# Side-chain swaps in a minibinder for Rv1717

An arginine reaches out from a loop of beta-D-galactosidase Rv1717, from Actinomycetes, offering both a charge to pair with and a long stem to lie against. An 80-residue helical minibinder is modelled over this site.

Target sequence: MKLTRASQAPRYVAPAHHEVSTMRLQGREAGRTERFWVGLSVYRPGGTAEPAPTREETVYVVLDGELVVTVDGAETVLGWLDSVHLAKGELRSIHNRTDRQALLLVTVAHPVAEVA

Starting binder: MAEYRRLLRRYAREIARAARRGDERRARALFRYIRYRLIPSSEQGRAFVDVAERALERLRRAGEYRAARIFDEAYLLYDQ

A model of the two together, with the target as the first chain:
Amino acid sequence: MKLTRASQAPRYVAPAHHEVSTMRLQGREAGRTERFWVGLSVYRPGGTAEPAPTREETVYVVLDGELVVTVDGAETVLGWLDSVHLAKGELRSIHNRTDRQALLLVTVAHPVAEVA
Amino acid sequence: MAEYRRLLRRYAREIARAARRGDERRARALFRYIRYRLIPSSEQGRAFVDVAERALERLRRAGEYRAARIFDEAYLLYDQ
Repeated sequence: MKLTRASQAPRYVAPAHHEVSTMRLQGREAGRTERFWVGLSVYRPGGTAEPAPTREETVYVVLDGELVVTVDGAETVLGWLDSVHLAKGELRSIHNRTDRQALLLVTVAHPVAEVA
Repeated sequence: MAEYRRLLRRYAREIARAARRGDERRARALFRYIRYRLIPSSEQGRAFVDVAERALERLRRAGEYRAARIFDEAYLLYDQ
């Protein structure tokens, strides 16, 4: 068992994110994990993630507030405890269109090394 | 789709060349250009991720670890 207290979670830089604070809860900067890492993204009002393909299989869960996740032009509004699965390579953007902050739990697979 | 993958492989080779020179800014600029101009949908997104990962693996297999790190860091900046 390895504990990360949220107040001690290391922050990381997520480029092409605007008005978003990001931290690792488990994995990468927060210590080694085998299969995936878990992060928390705090989207301030109007916060965005620009369109980009996911590098690895990803799950988003909204813990508080409301976020719009867009994939291939199709918008999905996620509220409290709603979740979406994104396969590797899906083109997504995220937008907080509300006047309140939103909390997004992010789970991303680790890359799998190809066997030569 | 074969034409599109061929285009992406040309860009990946250019990024790898920049990484071999230590040109981190050029590598980031090329990945940014691809993201903004060349990926209109998830179909192209899947192709891009596949091409980029294969290019990175080729650098590692060739023992070009500094170039691989520069390539990976420029690519990783789009990971979320």

All structures and binding outcomes here are computed, not measured. Each round makes one swap in the reference, the best design so far.

## Round 1: Glu53Val

Binder Glu53 forms a salt bridge with target Lys88, close to the like-charged Glu56. Does Glu53Val reduce predicted affinity?

Yes, it does, and the swap is dropped. The variant has no reliable pose; a nonpolar side chain may suit these charged surroundings poorly.

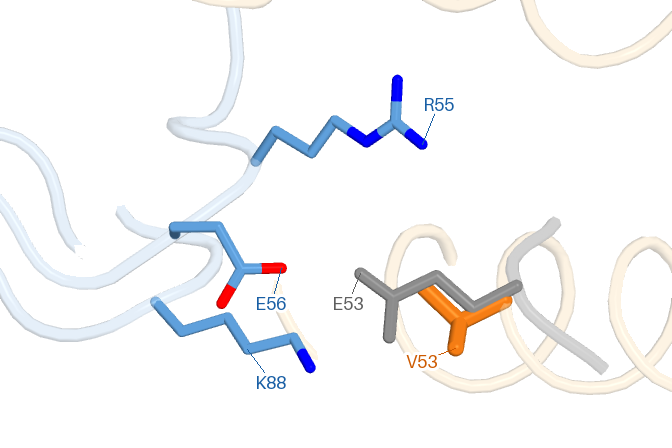
Glu53Val, with the old side chain gray, the new one orange, and target Arg55, Glu56 and Lys88 blue. These views use one predicted model apiece and draw its polar contacts as dashes; the description keeps to bonds found in a majority of the models.

## Round 2: Ser42Tyr

Binder Ser42 hydrogen-bonds to the target's Asp72 and Leu91 backbone while resting against Glu90. Is modelled binding up, down or flat after Ser42Tyr?

Down, so serine stays. The binder cannot be placed confidently, perhaps because a ring cannot fit where the small hydroxyl bonds.

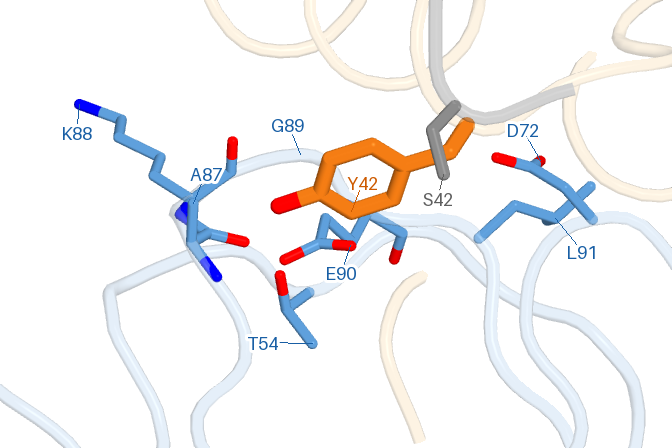
Ser42Tyr laid onto the earlier pose, near target Asp72, Glu90 and Leu91.

## Round 3: Pro40Lys

Pro40, in a binder loop, grazes target Leu91. Where does Pro40Lys stand in predicted binding?

Ahead of the reference, which it replaces. Lysine also only grazes Leu91, while binder Val49 and Gln80 lose contacts with target Pro53 and Tyr12, respectively. These contacts do not explain the gain.

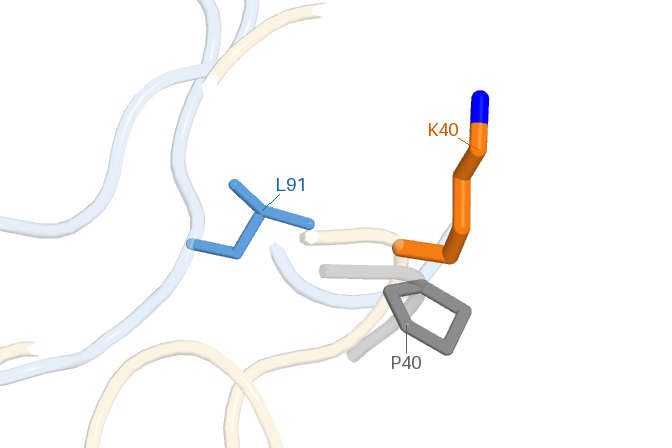
Pro40Lys beside target Leu91.

## Round 4: Asp79Ser

Asp79, in the binder's tail, brushes target Trp37 and Val108. What is the computed effect of Asp79Ser on binding?

Negligible, so the reference stands. Serine settles against target Arg55, but shifts elsewhere may cancel out: binder Leu76 gains contact with target Arg28, for example, while binder Ile39 loses target Leu91.

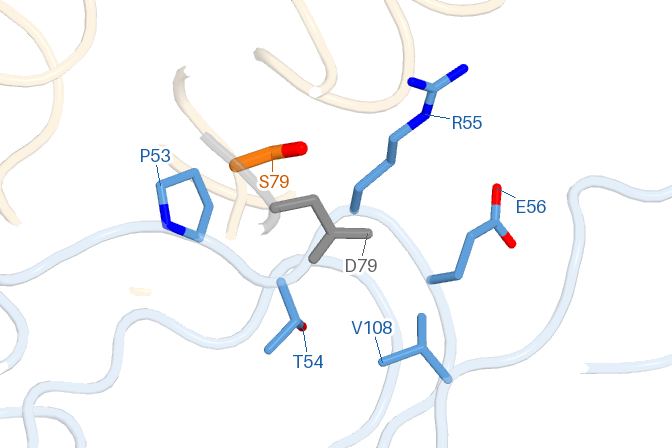
Asp79Ser with target Arg55 and Val108.

## Round 5: Ser42Trp

Binder Ser42, in the third helix, bonds to target Asp72 and Leu91. Is Ser42Trp predicted to be affinity-enhancing, affinity-reducing or neutral?

Strongly affinity-reducing, and it is discarded. No dependable pose emerges. Tryptophan removes the hydroxyl and probably crowds the target's surface.

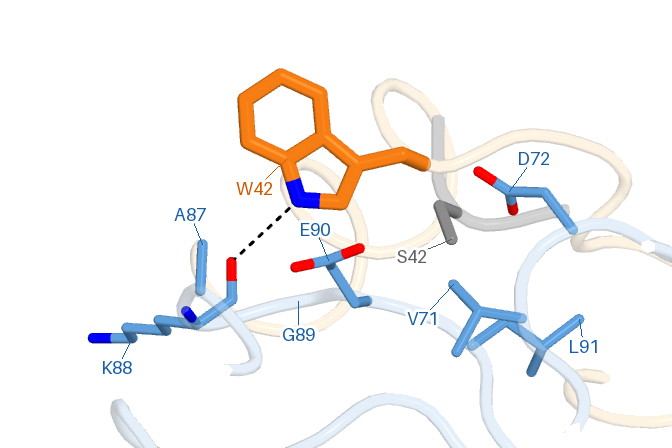
Ser42Trp with target Asp72, Glu90 and Leu91.

## Round 6: Tyr75Phe

Tyr75, in the binder's fourth helix, lies against target Arg55. Is Tyr75Phe expected to bind better or worse than the reference?

Neither; it is about the same, and tyrosine stays. Phenylalanine keeps the Arg55 contact, suggesting that the ring provides this packing without needing the hydroxyl.

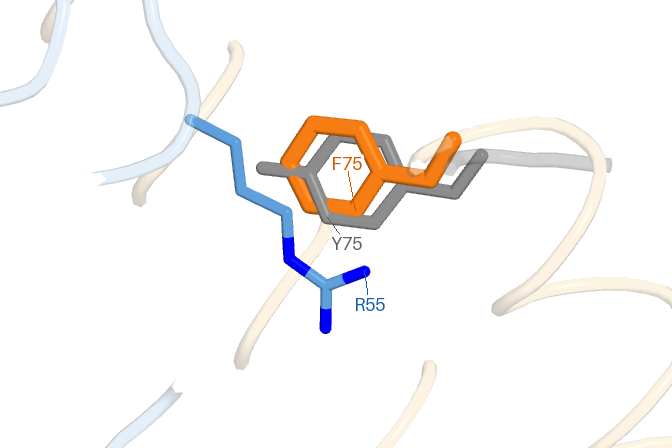
Tyr75Phe beside target Arg55.

## Round 7: Ser42Tyr

With Lys40 in place, binder Ser42 retains its bonds to target Asp72 and Leu91. Does Ser42Tyr reduce predicted affinity in this background?

Yes, greatly, and the reference holds. The pose is again uncertain, consistent with too little room for a ring.

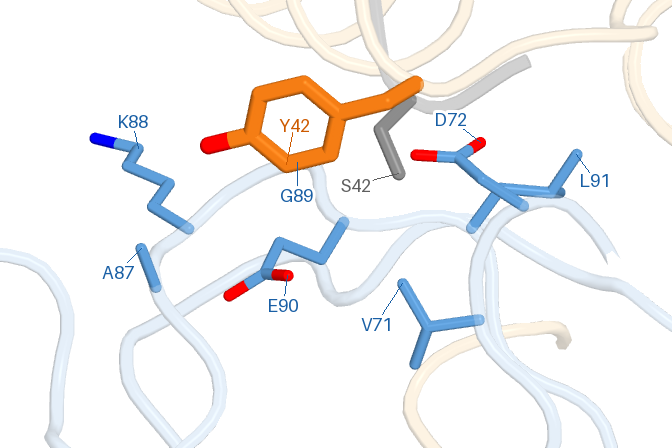
Ser42Tyr superimposed on the earlier pose, with target Asp72, Glu90 and Leu91.

## Round 8: Tyr36Arg

Tyr36, in the binder's second helix, touches and hydrogen-bonds to target Glu50. Up, down or flat: modelled binding after Tyr36Arg?

Up, and the swap is carried forward. Arginine forms a salt bridge with Glu50, and its positive charge probably complements the carboxylate better than a neutral hydroxyl does.

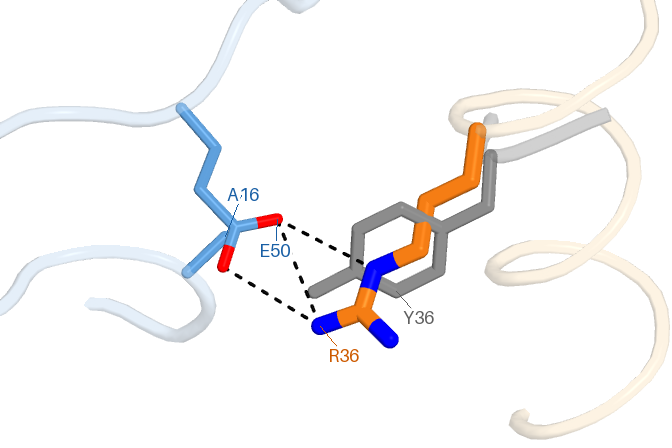
Tyr36Arg with target Ala16 and Glu50.

## Round 9: Arg54Met

Arg54, in the binder's third helix, has no lasting contact with the target. Where does Arg54Met stand in predicted binding?

About level with the reference, which stays. Methionine finds no steady partner either, so this position seems to lie outside the working interface.

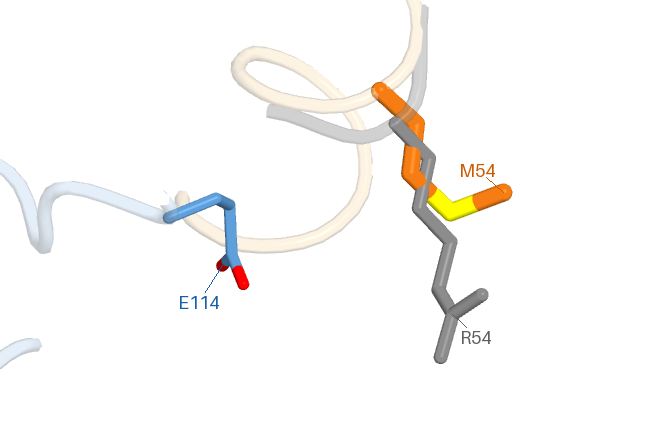
Arg54Met with target Glu114.

## Round 10: Ser42Arg

Binder Ser42 contacts two acidic target residues, Asp72 and Glu90. What word describes the computed effect of Ser42Arg on binding?

Decline, and a steep one, so serine remains. No trustworthy pose results. Although the charge is complementary, arginine is probably too long to reproduce serine's close hydrogen bonds.

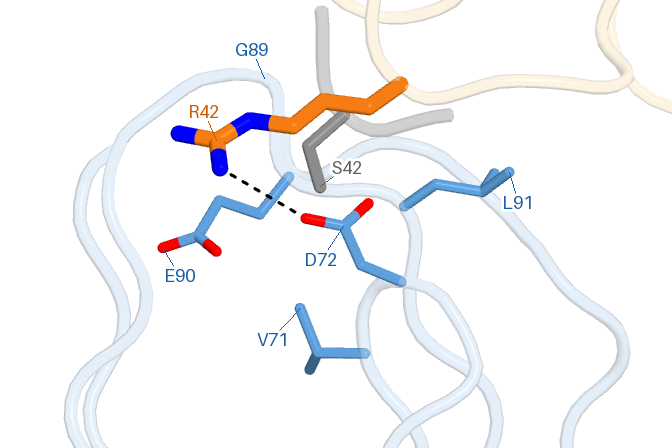
Ser42Arg with target Asp72, Glu90 and Leu91.

## Round 11: Glu53Leu

Glu53, in the binder's third helix, pairs with target Lys88. Does the prediction class Glu53Leu as affinity-enhancing, affinity-reducing or neutral?

Affinity-reducing, and it is set aside. Leucine only skims target Arg55 and Lys88. It likely leaves a greasy group among charges, with little packing in return.

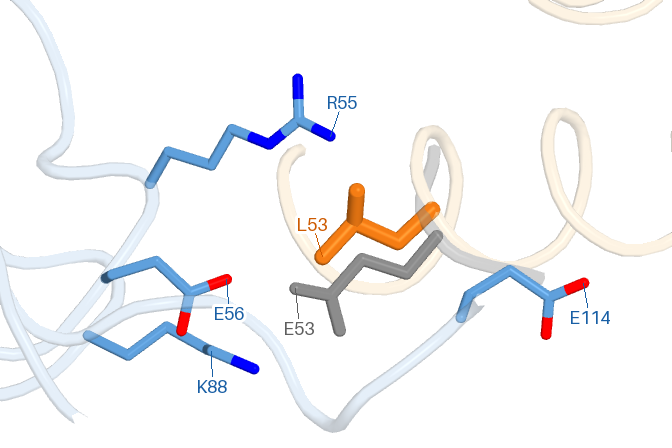
Glu53Leu with target Arg55, Glu56 and Lys88.

## Round 12: Ile39Phe

Binder loop residue Ile39 nestles against target Pro53 and Leu91. Should we expect Ile39Phe to bind better or worse?

Far worse than the reference, so isoleucine stays. Phenylalanine touches the same two residues, so the contacts alone do not explain the loss. This hydrophobic patch may fit a compact, branched chain better than a broad ring.

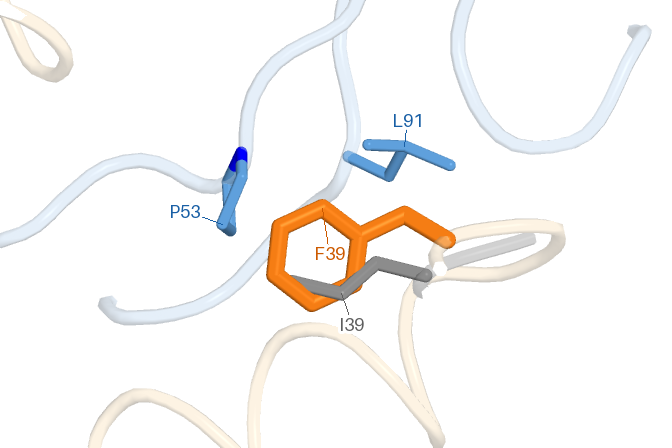
Ile39Phe against target Pro53 and Leu91.

## Round 13: Arg35Thr

Arg35, in the binder's second helix, forms a salt bridge with target Glu50 and leans on Ala52. Does Arg35Thr reduce predicted affinity?

No, it leaves it about as is, and the reference stands. Threonine scarcely reaches target Pro51 and Pro53. Binder Arg36 may suffice for Glu50, or new hydrogen bonds from binder Gln80 may compensate.

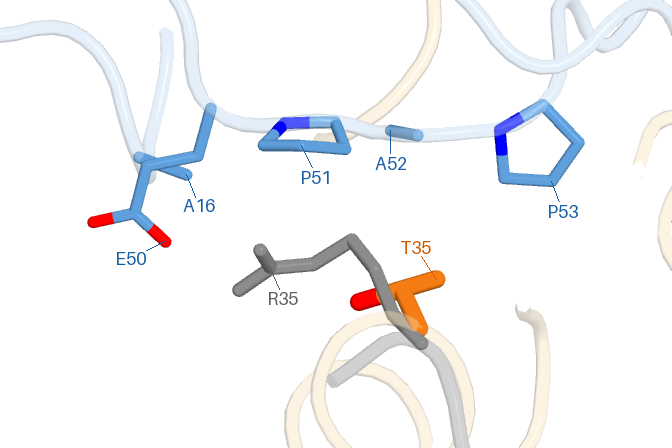
Arg35Thr with target Glu50, Pro51, Ala52 and Pro53.

## Round 14: Gln80His

The binder's terminal Gln80 now rests on target Val106. Does modelled binding go up, go down or stay flat after Gln80His?

It stays roughly flat, and glutamine is retained. Histidine lies against target Tyr12, Ala14, Pro15 and His17, and its backbone bonds to Tyr60 and Arg92. The added contacts bring no clear benefit, possibly because a chain end rearranges easily.

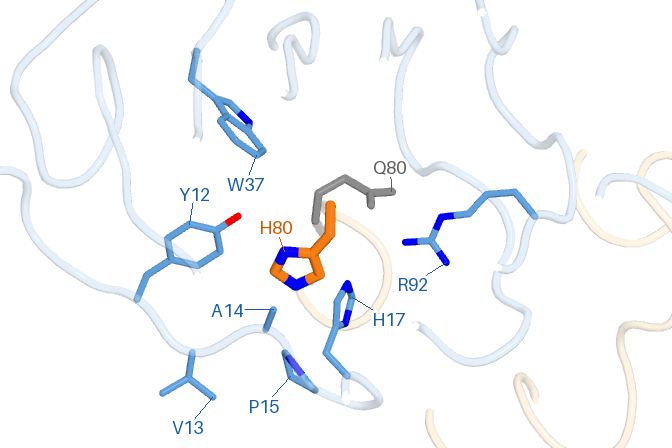
Gln80His with target Tyr12, Pro15, His17 and Arg92.

## Round 15: Ser42Glu

Binder Ser42 bonds to target Asp72 through both backbone and side chain. What does Ser42Glu mean for predicted binding?

Decline, a large one, and the swap is rejected. The variant lacks a convincing pose. Glutamate adds bulk, like the other replacements here, and may also repel target Asp72 and Glu90.

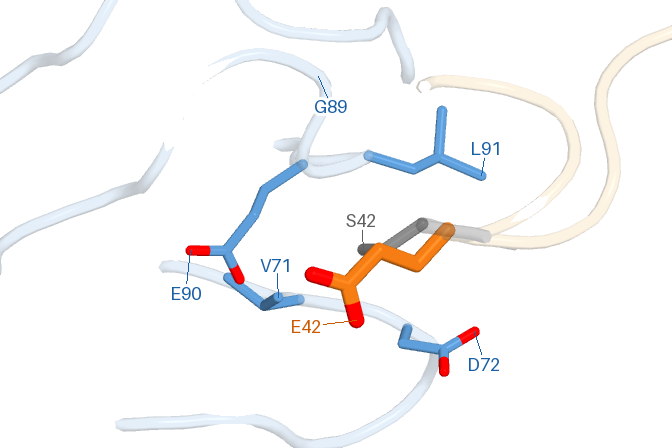
Ser42Glu with target Asp72, Glu90 and Leu91.

## Round 16: Glu53Ser

Binder Glu53 has both an attractive target neighbor, Lys88, and a repulsive one, Glu56. Is Glu53Ser computed to enhance affinity, reduce it or be neutral?

Essentially neutral, so glutamate stays. Serine makes only glancing contact with target Glu114, while binder Val49 and Tyr78 gain packing. The salt bridge thus appears dispensable, and the trouble with valine and leucine may be their nonpolar bulk.

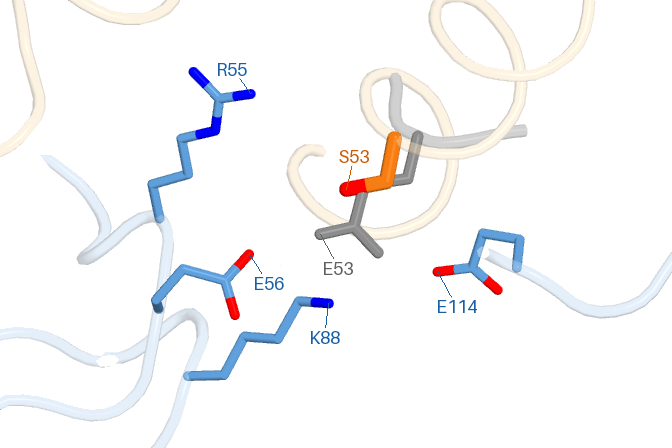
Glu53Ser with target Glu56, Lys88 and Glu114.

## Round 17: Asp79Ser

In the reference carrying Arg36, binder Asp79 lightly touches target His17 and Trp37. Where does Asp79Ser now stand in predicted binding?

Ahead, and it becomes the reference. Serine only brushes target Pro53 and Arg55, but binder Leu77 gains packing against target Val13, and binder Gln80 bonds to that valine's backbone. A small, uncharged residue may let the tail settle, though the level result in round 4 suggests that any benefit depends on context.

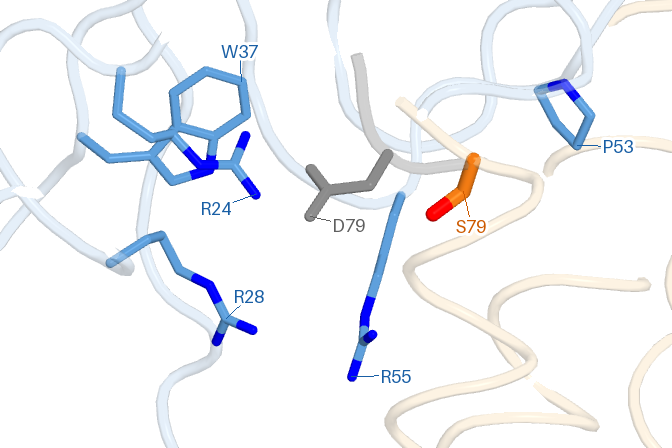
Asp79Ser with target Trp37, Pro53 and Arg55.

## Round 18: Gln80Asp

Binder Gln80 now touches target Tyr12 and hydrogen-bonds to Val13, Arg24 and Arg92. Is Gln80Asp expected to bind better or worse?

Worse than the reference, which is kept. Aspartate makes a salt bridge with Arg24 and several hydrogen bonds, but both it and binder Leu77 lose hold of target Val13. That loss may outweigh the new charge pair.

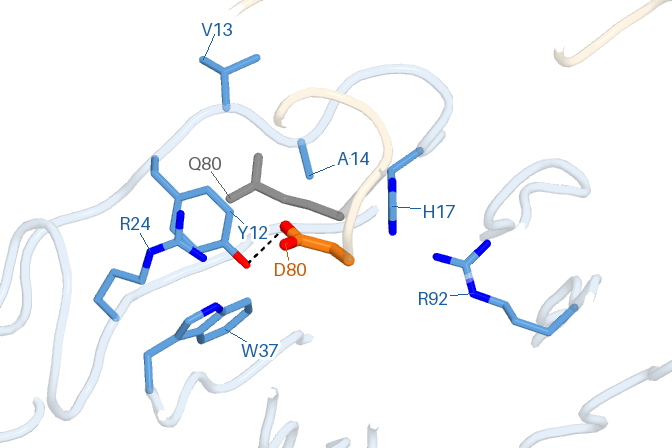
Gln80Asp with target Tyr12, Val13, Arg24 and Arg92.

## Round 19: Ser41Arg

Binder loop residue Ser41 makes faint contact with target Asp72 and Leu91. Does Ser41Arg reduce predicted affinity?

Yes, sharply, and it is dropped. Arginine's contacts are just as faint, while hydrogen bonds vanish between binder Asp72 and target Arg55, and between binder Gln80 and target Val13. Bulk beside binder Ser42 may shift the fit, but the local contacts leave the cause unclear.

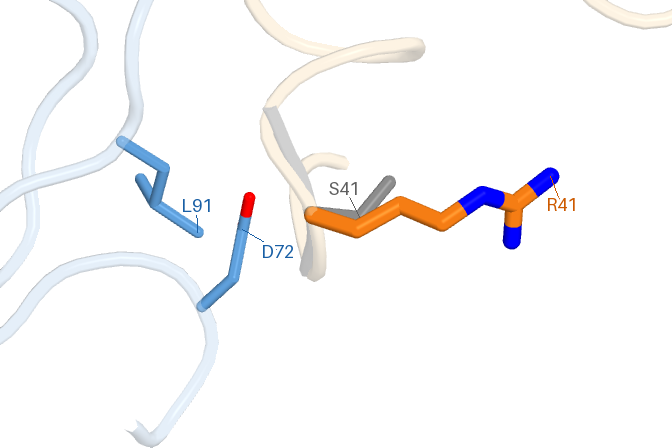
Ser41Arg beside target Asp72 and Leu91.

## What the predictions favor

The best design carries Tyr36Arg, Pro40Lys and Asp79Ser. Its interface is confidently modelled, and it is predicted to bind far better than the start.

Final binder: MAEYRRLLRRYAREIARAARRGDERRARALFRYIRRRLIKSSEQGRAFVDVAERALERLRRAGEYRAARIFDEAYLLYSQ

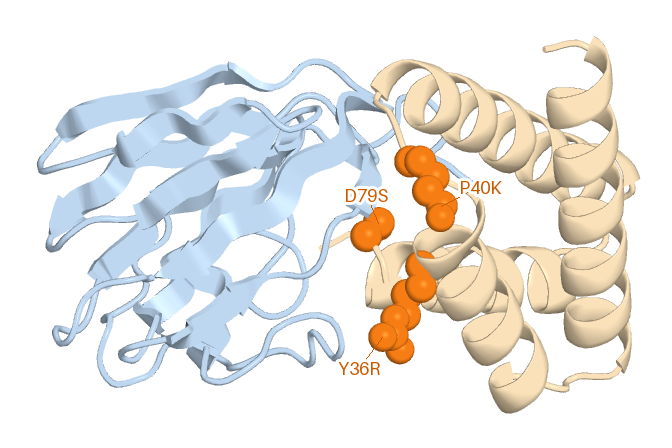
The final complex, with the target pale blue, the binder pale orange and the changed side chains as orange spheres.

The predictions most strongly favor a close fit around binder positions 39 to 42: isoleucine at 39 against target Pro53 and Leu91, and serine at 42 bonded to target Asp72 and the Leu91 backbone. Lysine outranks proline at 40, for unclear reasons.

Elsewhere on the binder, they favor arginine at 36 facing target Glu50, and accept either tyrosine or phenylalanine at 75 against target Arg55. Position 53 fares best when polar, with or without a charge. In the final tail, serine at 79 accompanies contacts from Leu77 and Gln80 to target Val13.

The binder changes they disfavor are larger side chains at 42, arginine at 41, phenylalanine at 39, branched nonpolar residues at 53 and aspartate at 80.